The starting design is a nanobody that sits against the 24 kD subunit of NADH:ubiquinone oxidoreductase from Bacillota, mainly through its CDR2. All structures here, and the effects of every mutation, are computed predictions rather than measurements. Residues are numbered sequentially along each chain, not by an antibody scheme.

Target sequence: MLVIQICVGSSCFLRGSREVIETVEKLINHYRLDDVVVLKGSFCMEHCNDGVTLKIGDKTFTGVNRESITGLFEKEVFEQLYGVKNDEPDQHK

Starting nanobody: QVQLQESGGGLVQPGGSLRLSCAASGTDISLYFMGWYRQAPGKERELVASIGTVAFQLYAESVEGRFTISRDNVKNTLYLQMNSLKPEDTAMYYCRDEDRDSWGQGTQVTVSS

In silico complex, binder last:
Amino acid sequence: MLVIQICVGSSCFLRGSREVIETVEKLINHYRLDDVVVLKGSFCMEHCNDGVTLKIGDKTFTGVNRESITGLFEKEVFEQLYGVKNDEPDQHK
Amino acid sequence: QVQLQESGGGLVQPGGSLRLSCAASGTDISLYFMGWYRQAPGKERELVASIGTVAFQLYAESVEGRFTISRDNVKNTLYLQMNSLKPEDTAMYYCRDEDRDSWGQGTQVTVSS
């Protein structure tokens, strides 16, 4: 079971993190990962810079936004679920 | 018009449990982010738990592991199961539709040692 934690600030920052949360929920549905990925929020101190902080497994990523979350999800989630290093070449040809 | 009606509050001893309900009308709560908030005397209203439309859940650190947010889409009702209650959980608890910024009237929870 892979845990994705989204670090949100105070309750006023919940709306600022909303787009990232919605995108991750859509990705979990799209890849049918609801049995192997858990998405949970947690409050952090009001130290979030200009983006959202995520923890995927044991790795922490800062400054995440709507534009960067999809690539991050696809790379890190598959790497951590299947042990694939970096972006796995799909054996082109 | 969205209407939210909380129930299930009451007086309970430390270590006890309560289940709060929020019956919704004028909306389908399965389509929106929903949350539970609380306000203790002399304090600002704070988020206790929030639930997304698919998989997202968020808990205040002080209640994580003790409280569980859930919804019943057939009954159009949001729930908060509160276990291992402590005196510091004493507050008025409010149901909220996070997307349309609608609030219920609140239900009082009192945990008295």
């Amino acid at each position: 079971m892979l845990v994705i934690q989204i670090c949100v600030g105070s309750s006023c920052f919940l709306r600022g993190s909303r787009e990232v949360i919605e995108t991750v929920e859509k990705l979990i549905n799209h890849y049918r990962l609801d049995d192997v990925v858990v998405l949970k929020g947690s409050f952090c101190m009001e130290h979030c810079n200009d983006g959202v902080t995520l923890k995927i497994g044991d790795k922490t990523f800062t400054g995440v936004n709507r534009e960067s979350i999809t690539g991050l999800f696809e790379k890190e989630v598959f790497e951590q679920l299947y042990g694939v290093k970096n972006d796995e070449p799909d054996q082109h040809k | 018009q969205v209407q939210l009606q909380e129930s299930g509050g009451g007086l309970v001893q430390p270590g006890g449990s309560l289940r709060l309900s929020c019956a919704a009308s004028g909306t389908d709560i399965s389509l929106y982010f929903m949350g539970w908030y609380r306000q203790a005397p002399g304090k600002e209203r704070e988020l206790v738990a929030s639930i997304g439309t698919v998989a997202f859940q968020l808990y205040a650190e002080s209640v994580e592991g003790r409280f569980t947010i859930s919804r019943d889409n057939v009954k159009n009702t949001l729930y908060l199961q509160m276990n291992s209650l402590k005196p510091e959980d004493t507050a008025m608890y409010y149901c909220r539709d996070e997307d349309r910024d609608s609030w219920g009237q609140g239900t009082q929870v009192t945990v008295s040692s």

The binder's CDR2 spans a target helix and the strand beside it. Binder residues 53 to 56 hydrogen bond to Glu25 on the helix, while Gln57 pairs backbone to backbone with the strand's Gly41. The binder's Phe56 and Leu58 fill the space between helix and strand, and its Phe33 lies on the helix. Framework residues Leu47 and Ala60 cover target Phe43, and salt bridges join binder Glu64 and Asp99 to target Lys40 and Arg18, respectively.

The first design is F33I/L58W. Binder Phe33 rests on target Arg18, Ile21 and Glu22, and binder Leu58 on Val8, Leu14, Gly41, Ser42 and Phe43. The prediction places this pair far below the starting design. No reliable pose emerges. Tryptophan may be too bulky for leucine's site, though the isoleucine could also be responsible.

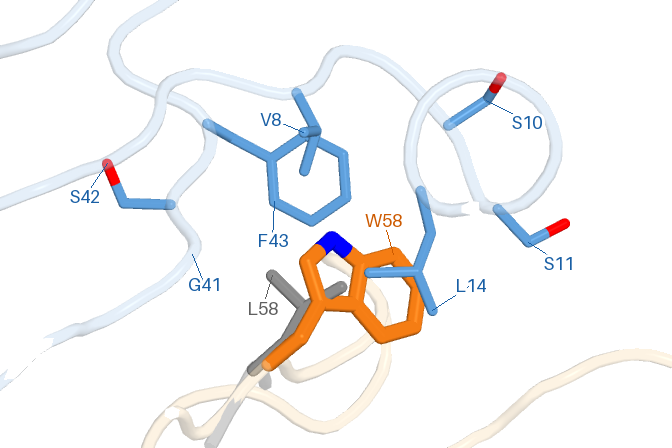
L58W near target Val8, Leu14, Gly41 and Phe43, with the old side chain gray, the new one orange and target residues blue. The close-ups each come from a single predicted structure, whose polar contacts are dashed; some don't hold up in repeat predictions, and the text doesn't count them.

F56A/L58G shortens Leu58 together with binder Phe56, which touches target Leu14, Ile21, Glu25, Leu39 and Gly41. When introduced into this binder, the pair is predicted to impair binding severely. The binder's position becomes uncertain, probably because much of the nonpolar surface it buries is gone.

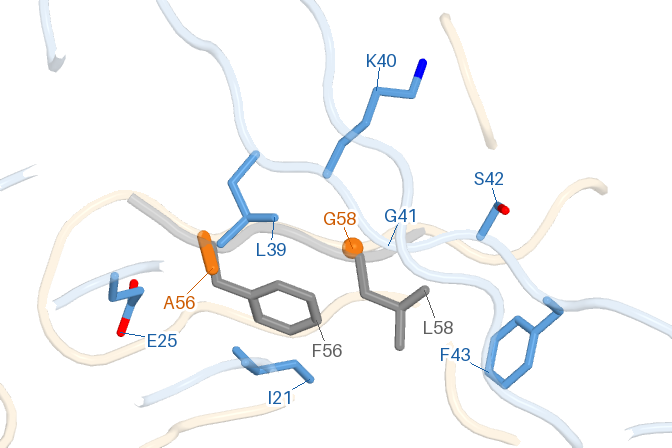
F56A/L58G laid onto the earlier design's pose, with target Ile21, Glu25 and Leu39 through Phe43.

A55L/Y59T changes binder Ala55, whose backbone bonds to target Glu25, and binder Tyr59, which grazes Gly41 and Phe43. Versus the starting design, this variant is expected to be the weaker binder. With two mutations and no dependable pose, the cause stays open.

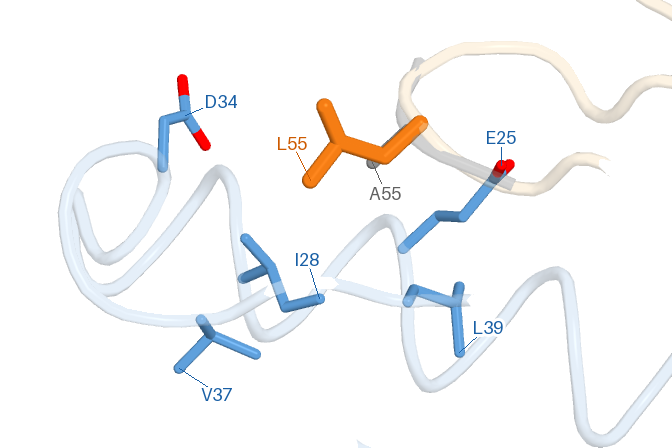
A55L beside target Glu25, Ile28, Asp34, Val37 and Leu39.

F33T/T53V replaces the binder's ring on the target helix and its Thr53, which hydrogen bonds to target Glu25. Modelling puts it well beneath the starting design. There is no trustworthy pose to inspect. Threonine offers the helix less nonpolar surface and valine has no hydroxyl, but their effects cannot be separated.

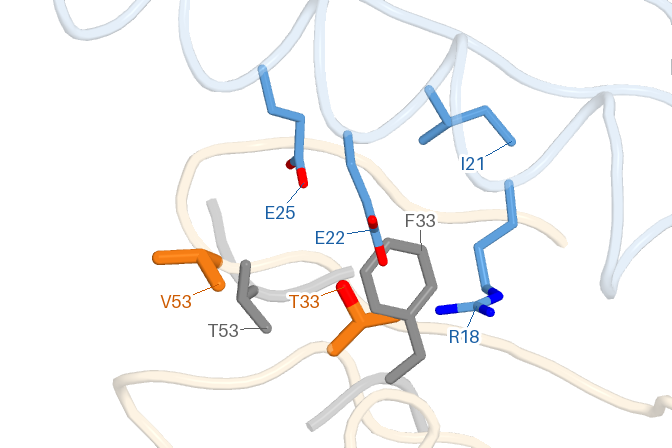
F33T/T53V with target Arg18, Ile21, Glu22 and Glu25.

A55G removes the methyl group from binder Ala55, whose link to target Glu25 runs through its backbone. The mutation is predicted to weaken binding, and the pose is again unsettled. Glycine could make the same bond, so the cost may come from a floppier loop.

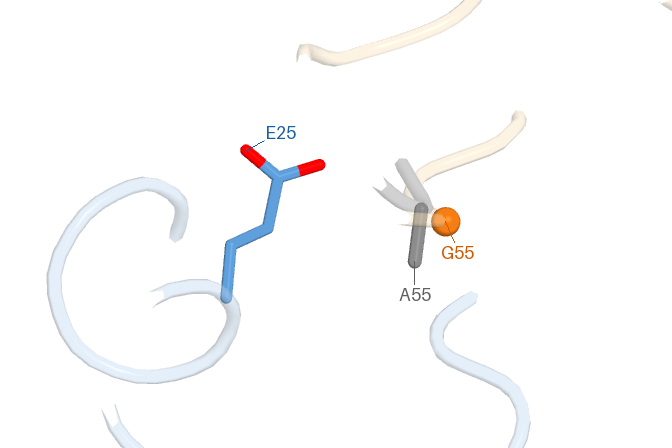
A55G next to target Glu25.

T53P/Q57T alters binder Thr53, bonded to target Glu25, and binder Gln57, paired with the backbone of Gly41. Compared with the starting design, it is predicted to be the stronger binder, and it becomes the best design so far. Pro53 only brushes Glu25, while Thr57 makes backbone bonds to both Leu39 and Gly41. Threonine favors an extended strand and proline stiffens a loop, so either could help CDR2 line up with the target strand. The hydroxyl at 53 appears dispensable here.

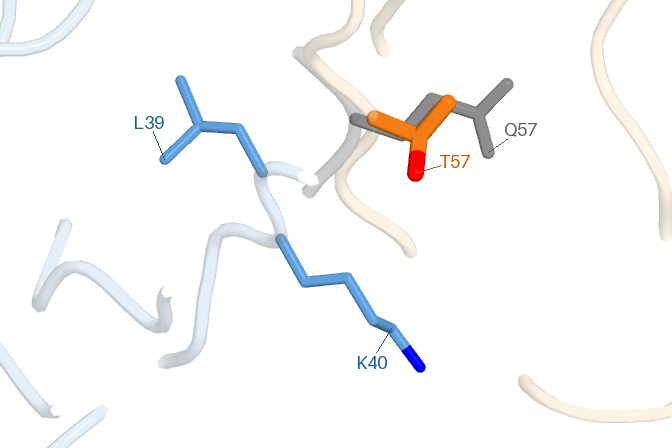
Q57T alongside target Leu39 and Lys40.

L58F enlarges binder Leu58, which now contacts target Val8, Gly41, Ser42 and Phe43. The calculation ranks it below the best design so far. Phe58 keeps three of those partners but loses Ser42. The site seems to suit leucine's shape better than a flat ring, although both are hydrophobic.

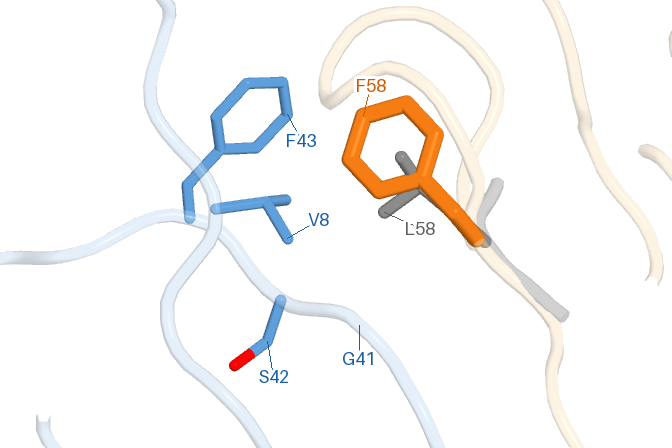
L58F with target Val8, Gly41, Ser42 and Phe43.

A55T adds a hydroxyl and a methyl to binder Ala55, so far bonded to target Glu25 only by its backbone. This mutation is predicted to improve binding and is carried forward. Thr55 retains that bond, adds hydrogen bonds to Glu25 and the backbone of Leu39, and packs against Asp34 and Val38. Linking helix and strand in this way probably outweighs a new like-charge approach between binder Asp99 and target Glu22.

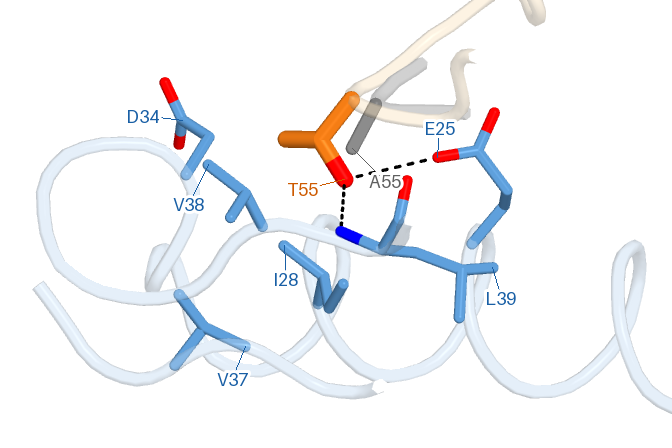
A55T among target Glu25, Ile28, Asp34, Val37, Val38 and Leu39.

F33L/D99Y changes binder Phe33, on target Arg18, Ile21 and Glu22, and binder Asp99, which forms a salt bridge with Arg18 but lies near Glu22. Against the best design so far, it is expected to bind more strongly, and both mutations are kept. Leu33 holds Arg18 and Ile21, while Tyr99 just skims Arg18 and Glu22. Elsewhere, binder Leu47, Pro53 and Phe56 gain packing on target Phe43, Glu25 and Lys40, respectively, and Leu58 leaves Ser42. Relieved repulsion or better seating may repay the lost salt bridge, but neither mutation can be credited alone.

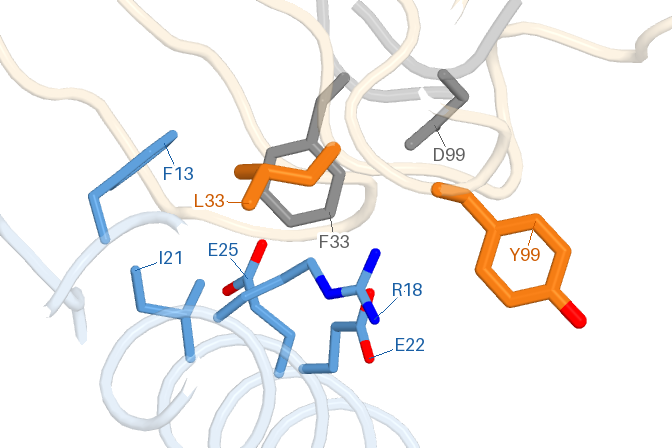
F33L/D99Y with target Phe13, Arg18, Ile21, Glu22 and Glu25.

S50Y/R96K mutates binder Ser50 and Arg96, neither of which consistently touches the target at this stage. Its predicted binding falls below that of the best design so far. Tyr50 reaches target Phe13 and Lys96 finds no steady partner, while binder Leu33 loses Ile21. The added ring may nudge the binder off the helix, though the lysine could also contribute.

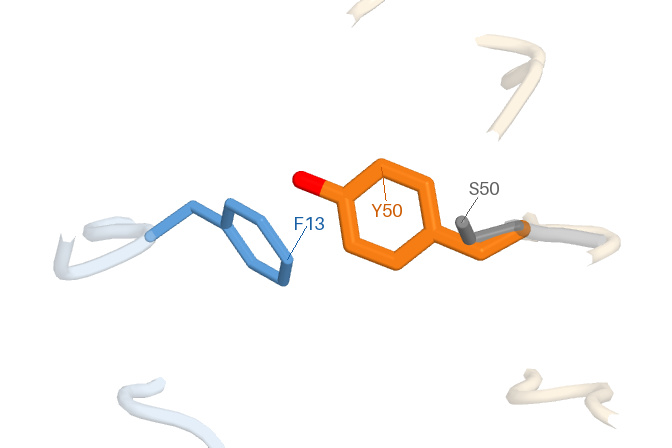
S50Y near target Phe13.

T55V swaps a hydroxyl for a methyl on binder Thr55, which bonds to target Glu25 and Leu39 and touches Asp34 and Val38. In this binder, the swap is predicted to do great harm to binding. Val55 keeps the backbone bond to Glu25 and packs on Ile28, Asp34 and Leu39, but the other hydrogen bonds vanish. Since the two side chains are nearly the same shape, the hydroxyl is very likely what matters.

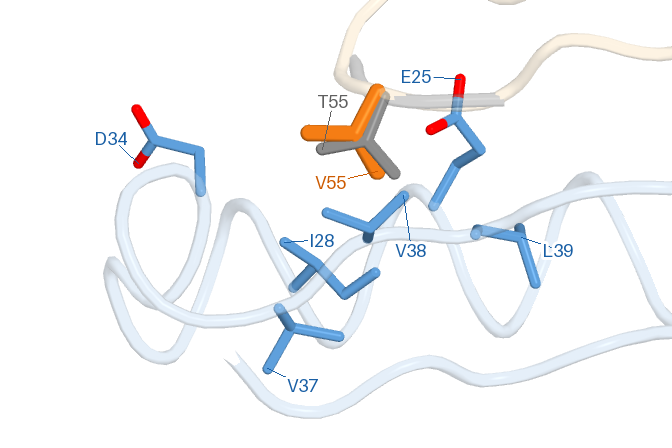
T55V among target Glu25, Ile28, Asp34, Val37, Val38 and Leu39.

L58K/Y99F replaces binder Leu58, on target Val8, Gly41 and Phe43, and binder Tyr99, in light contact with Arg18 and Glu22. Versus the best design so far, it is modelled as a much weaker binder. No convincing pose forms. Burying a charge in a nonpolar site is the likelier cause, though the change at 99 is not tested separately.

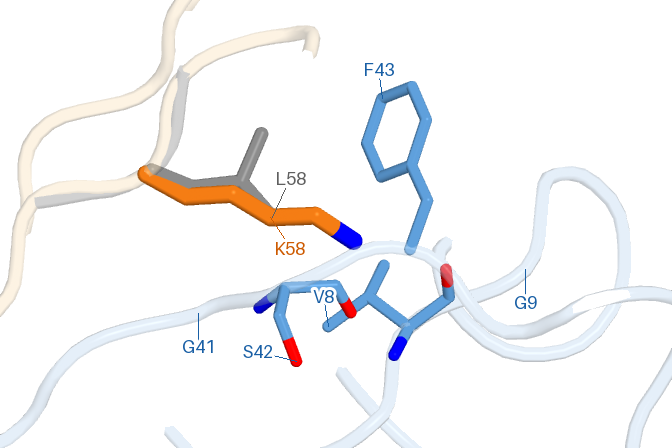
L58K laid onto the earlier design's pose, with target Val8, Gly9, Gly41, Ser42 and Phe43.

R96Q neutralizes binder Arg96, which has no lasting target contact. The prediction puts it behind the best design so far. Gln96 has no such contact either, so the interface does not explain the loss. Arginine may help shape CDR3.

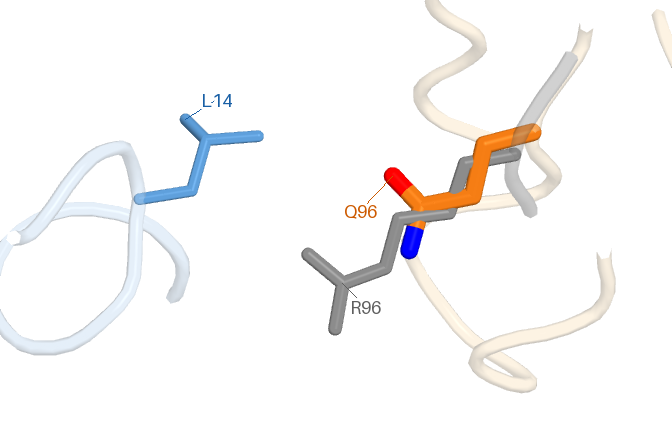
R96Q with target Leu14.

L58P/R96H pairs another change at the noncontacting Arg96 with one at binder Leu58, which sits on target Val8, Gly41 and Phe43. Together they are expected to reduce binding sharply. The pose cannot be trusted. Proline lacks leucine's reach and may distort the backbone next to the strand pairing, and losing arginine may add to the cost.

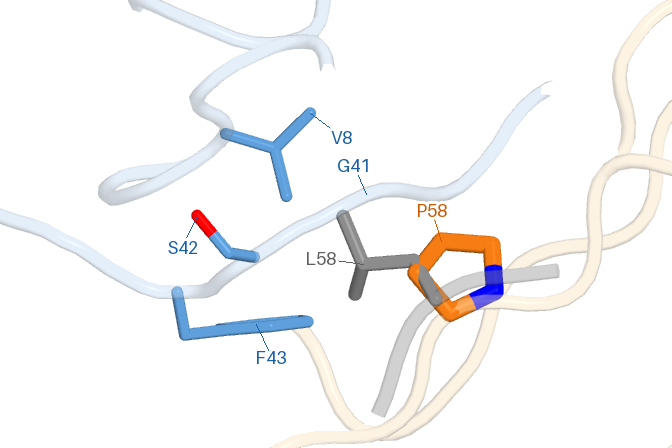
L58P with target Val8, Gly41, Ser42 and Phe43.

L33M/P53Y changes binder Leu33, on target Arg18 and Ile21, and binder Pro53, on Glu25. Next to the best design so far, this variant is predicted to bind far more weakly. Tyr53 packs on Glu25, bonds to it through its backbone and also bonds to the backbone of Lys26, and binder Leu58 regains Ser42. Met33, however, loses Ile21. The new contacts may not make up for that loss or for a less rigid loop.

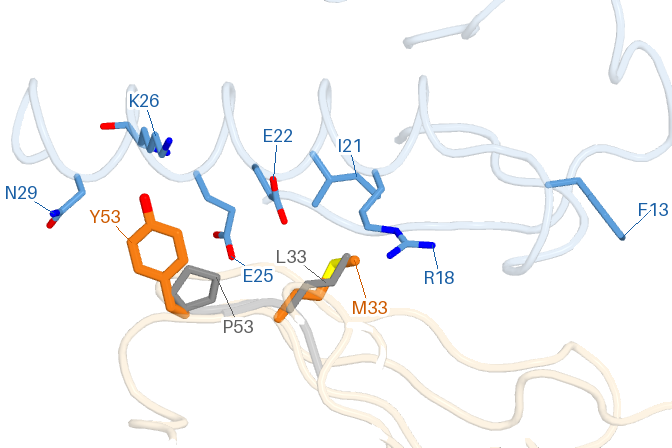
L33M/P53Y with target Arg18, Ile21, Glu25, Lys26 and Asn29.

L33Y/P53Y puts tyrosine at both of those helix-facing binder positions. Modelling places it far below the best design so far. Tyr33 packs on target Ile21 and bonds to Glu25 but gives up Arg18, Tyr53 makes a backbone bond to Glu25, and binder Thr55 loses a hydrogen bond to Glu25. The tyrosines may disturb the network around that glutamate. Tyr53 is common to this design and the previous one, making it a suspect, though it is never tried alone.

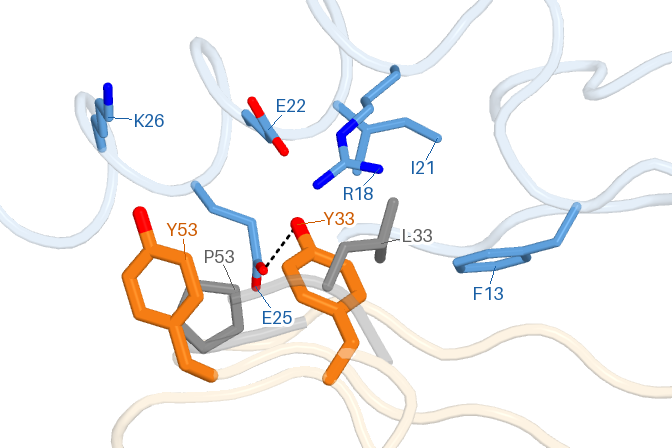
L33Y/P53Y with target Arg18, Ile21, Glu22, Glu25 and Lys26.

The best design overall carries F33L/T53P/A55T/Q57T/D99Y. It is predicted to bind far better than the starting design, and its interface is modelled with confidence.

Final nanobody: QVQLQESGGGLVQPGGSLRLSCAASGTDISLYLMGWYRQAPGKERELVASIGPVTFTLYAESVEGRFTISRDNVKNTLYLQMNSLKPEDTAMYYCRDEYRDSWGQGTQVTVSS

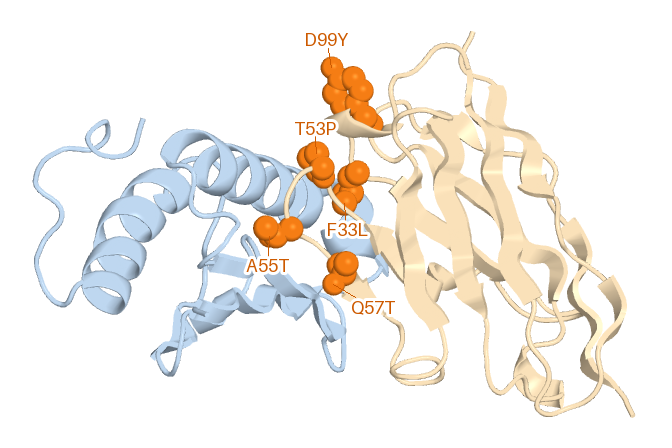
The final complex, with the target pale blue, the binder pale orange and side chains that differ from the start as orange spheres.

The predictions favor a binder whose CDR2 grips the target's helix and strand together. Target Glu25 takes backbone hydrogen bonds from binder residues 54 to 56, and the strand at Leu39 and Gly41 pairs with the backbone of Thr57. The clearest side-chain preference is threonine at 55, a small residue whose hydroxyl can link Glu25 to Leu39. Glycine and valine both fare worse there.

Around those bonds, the predictions favor well-fitted nonpolar side chains: Phe56 between target Ile21 and the strand, Leu58 on Val8, Gly41 and Phe43, and Leu47 and Ala60 over Phe43. Every design that replaces Leu58, whether with a ring, a charge, glycine or proline, loses ground. Leu33 on target Arg18 and Ile21, Pro53, Thr57 and an uncharged Tyr99 belong to the favored combination, though each arrives with a partner mutation. The predictions argue for keeping Arg96 despite its lack of steady contacts, and against adding bulk at 50 or 53 simply to gain contacts, since those designs also lose existing ones on the helix.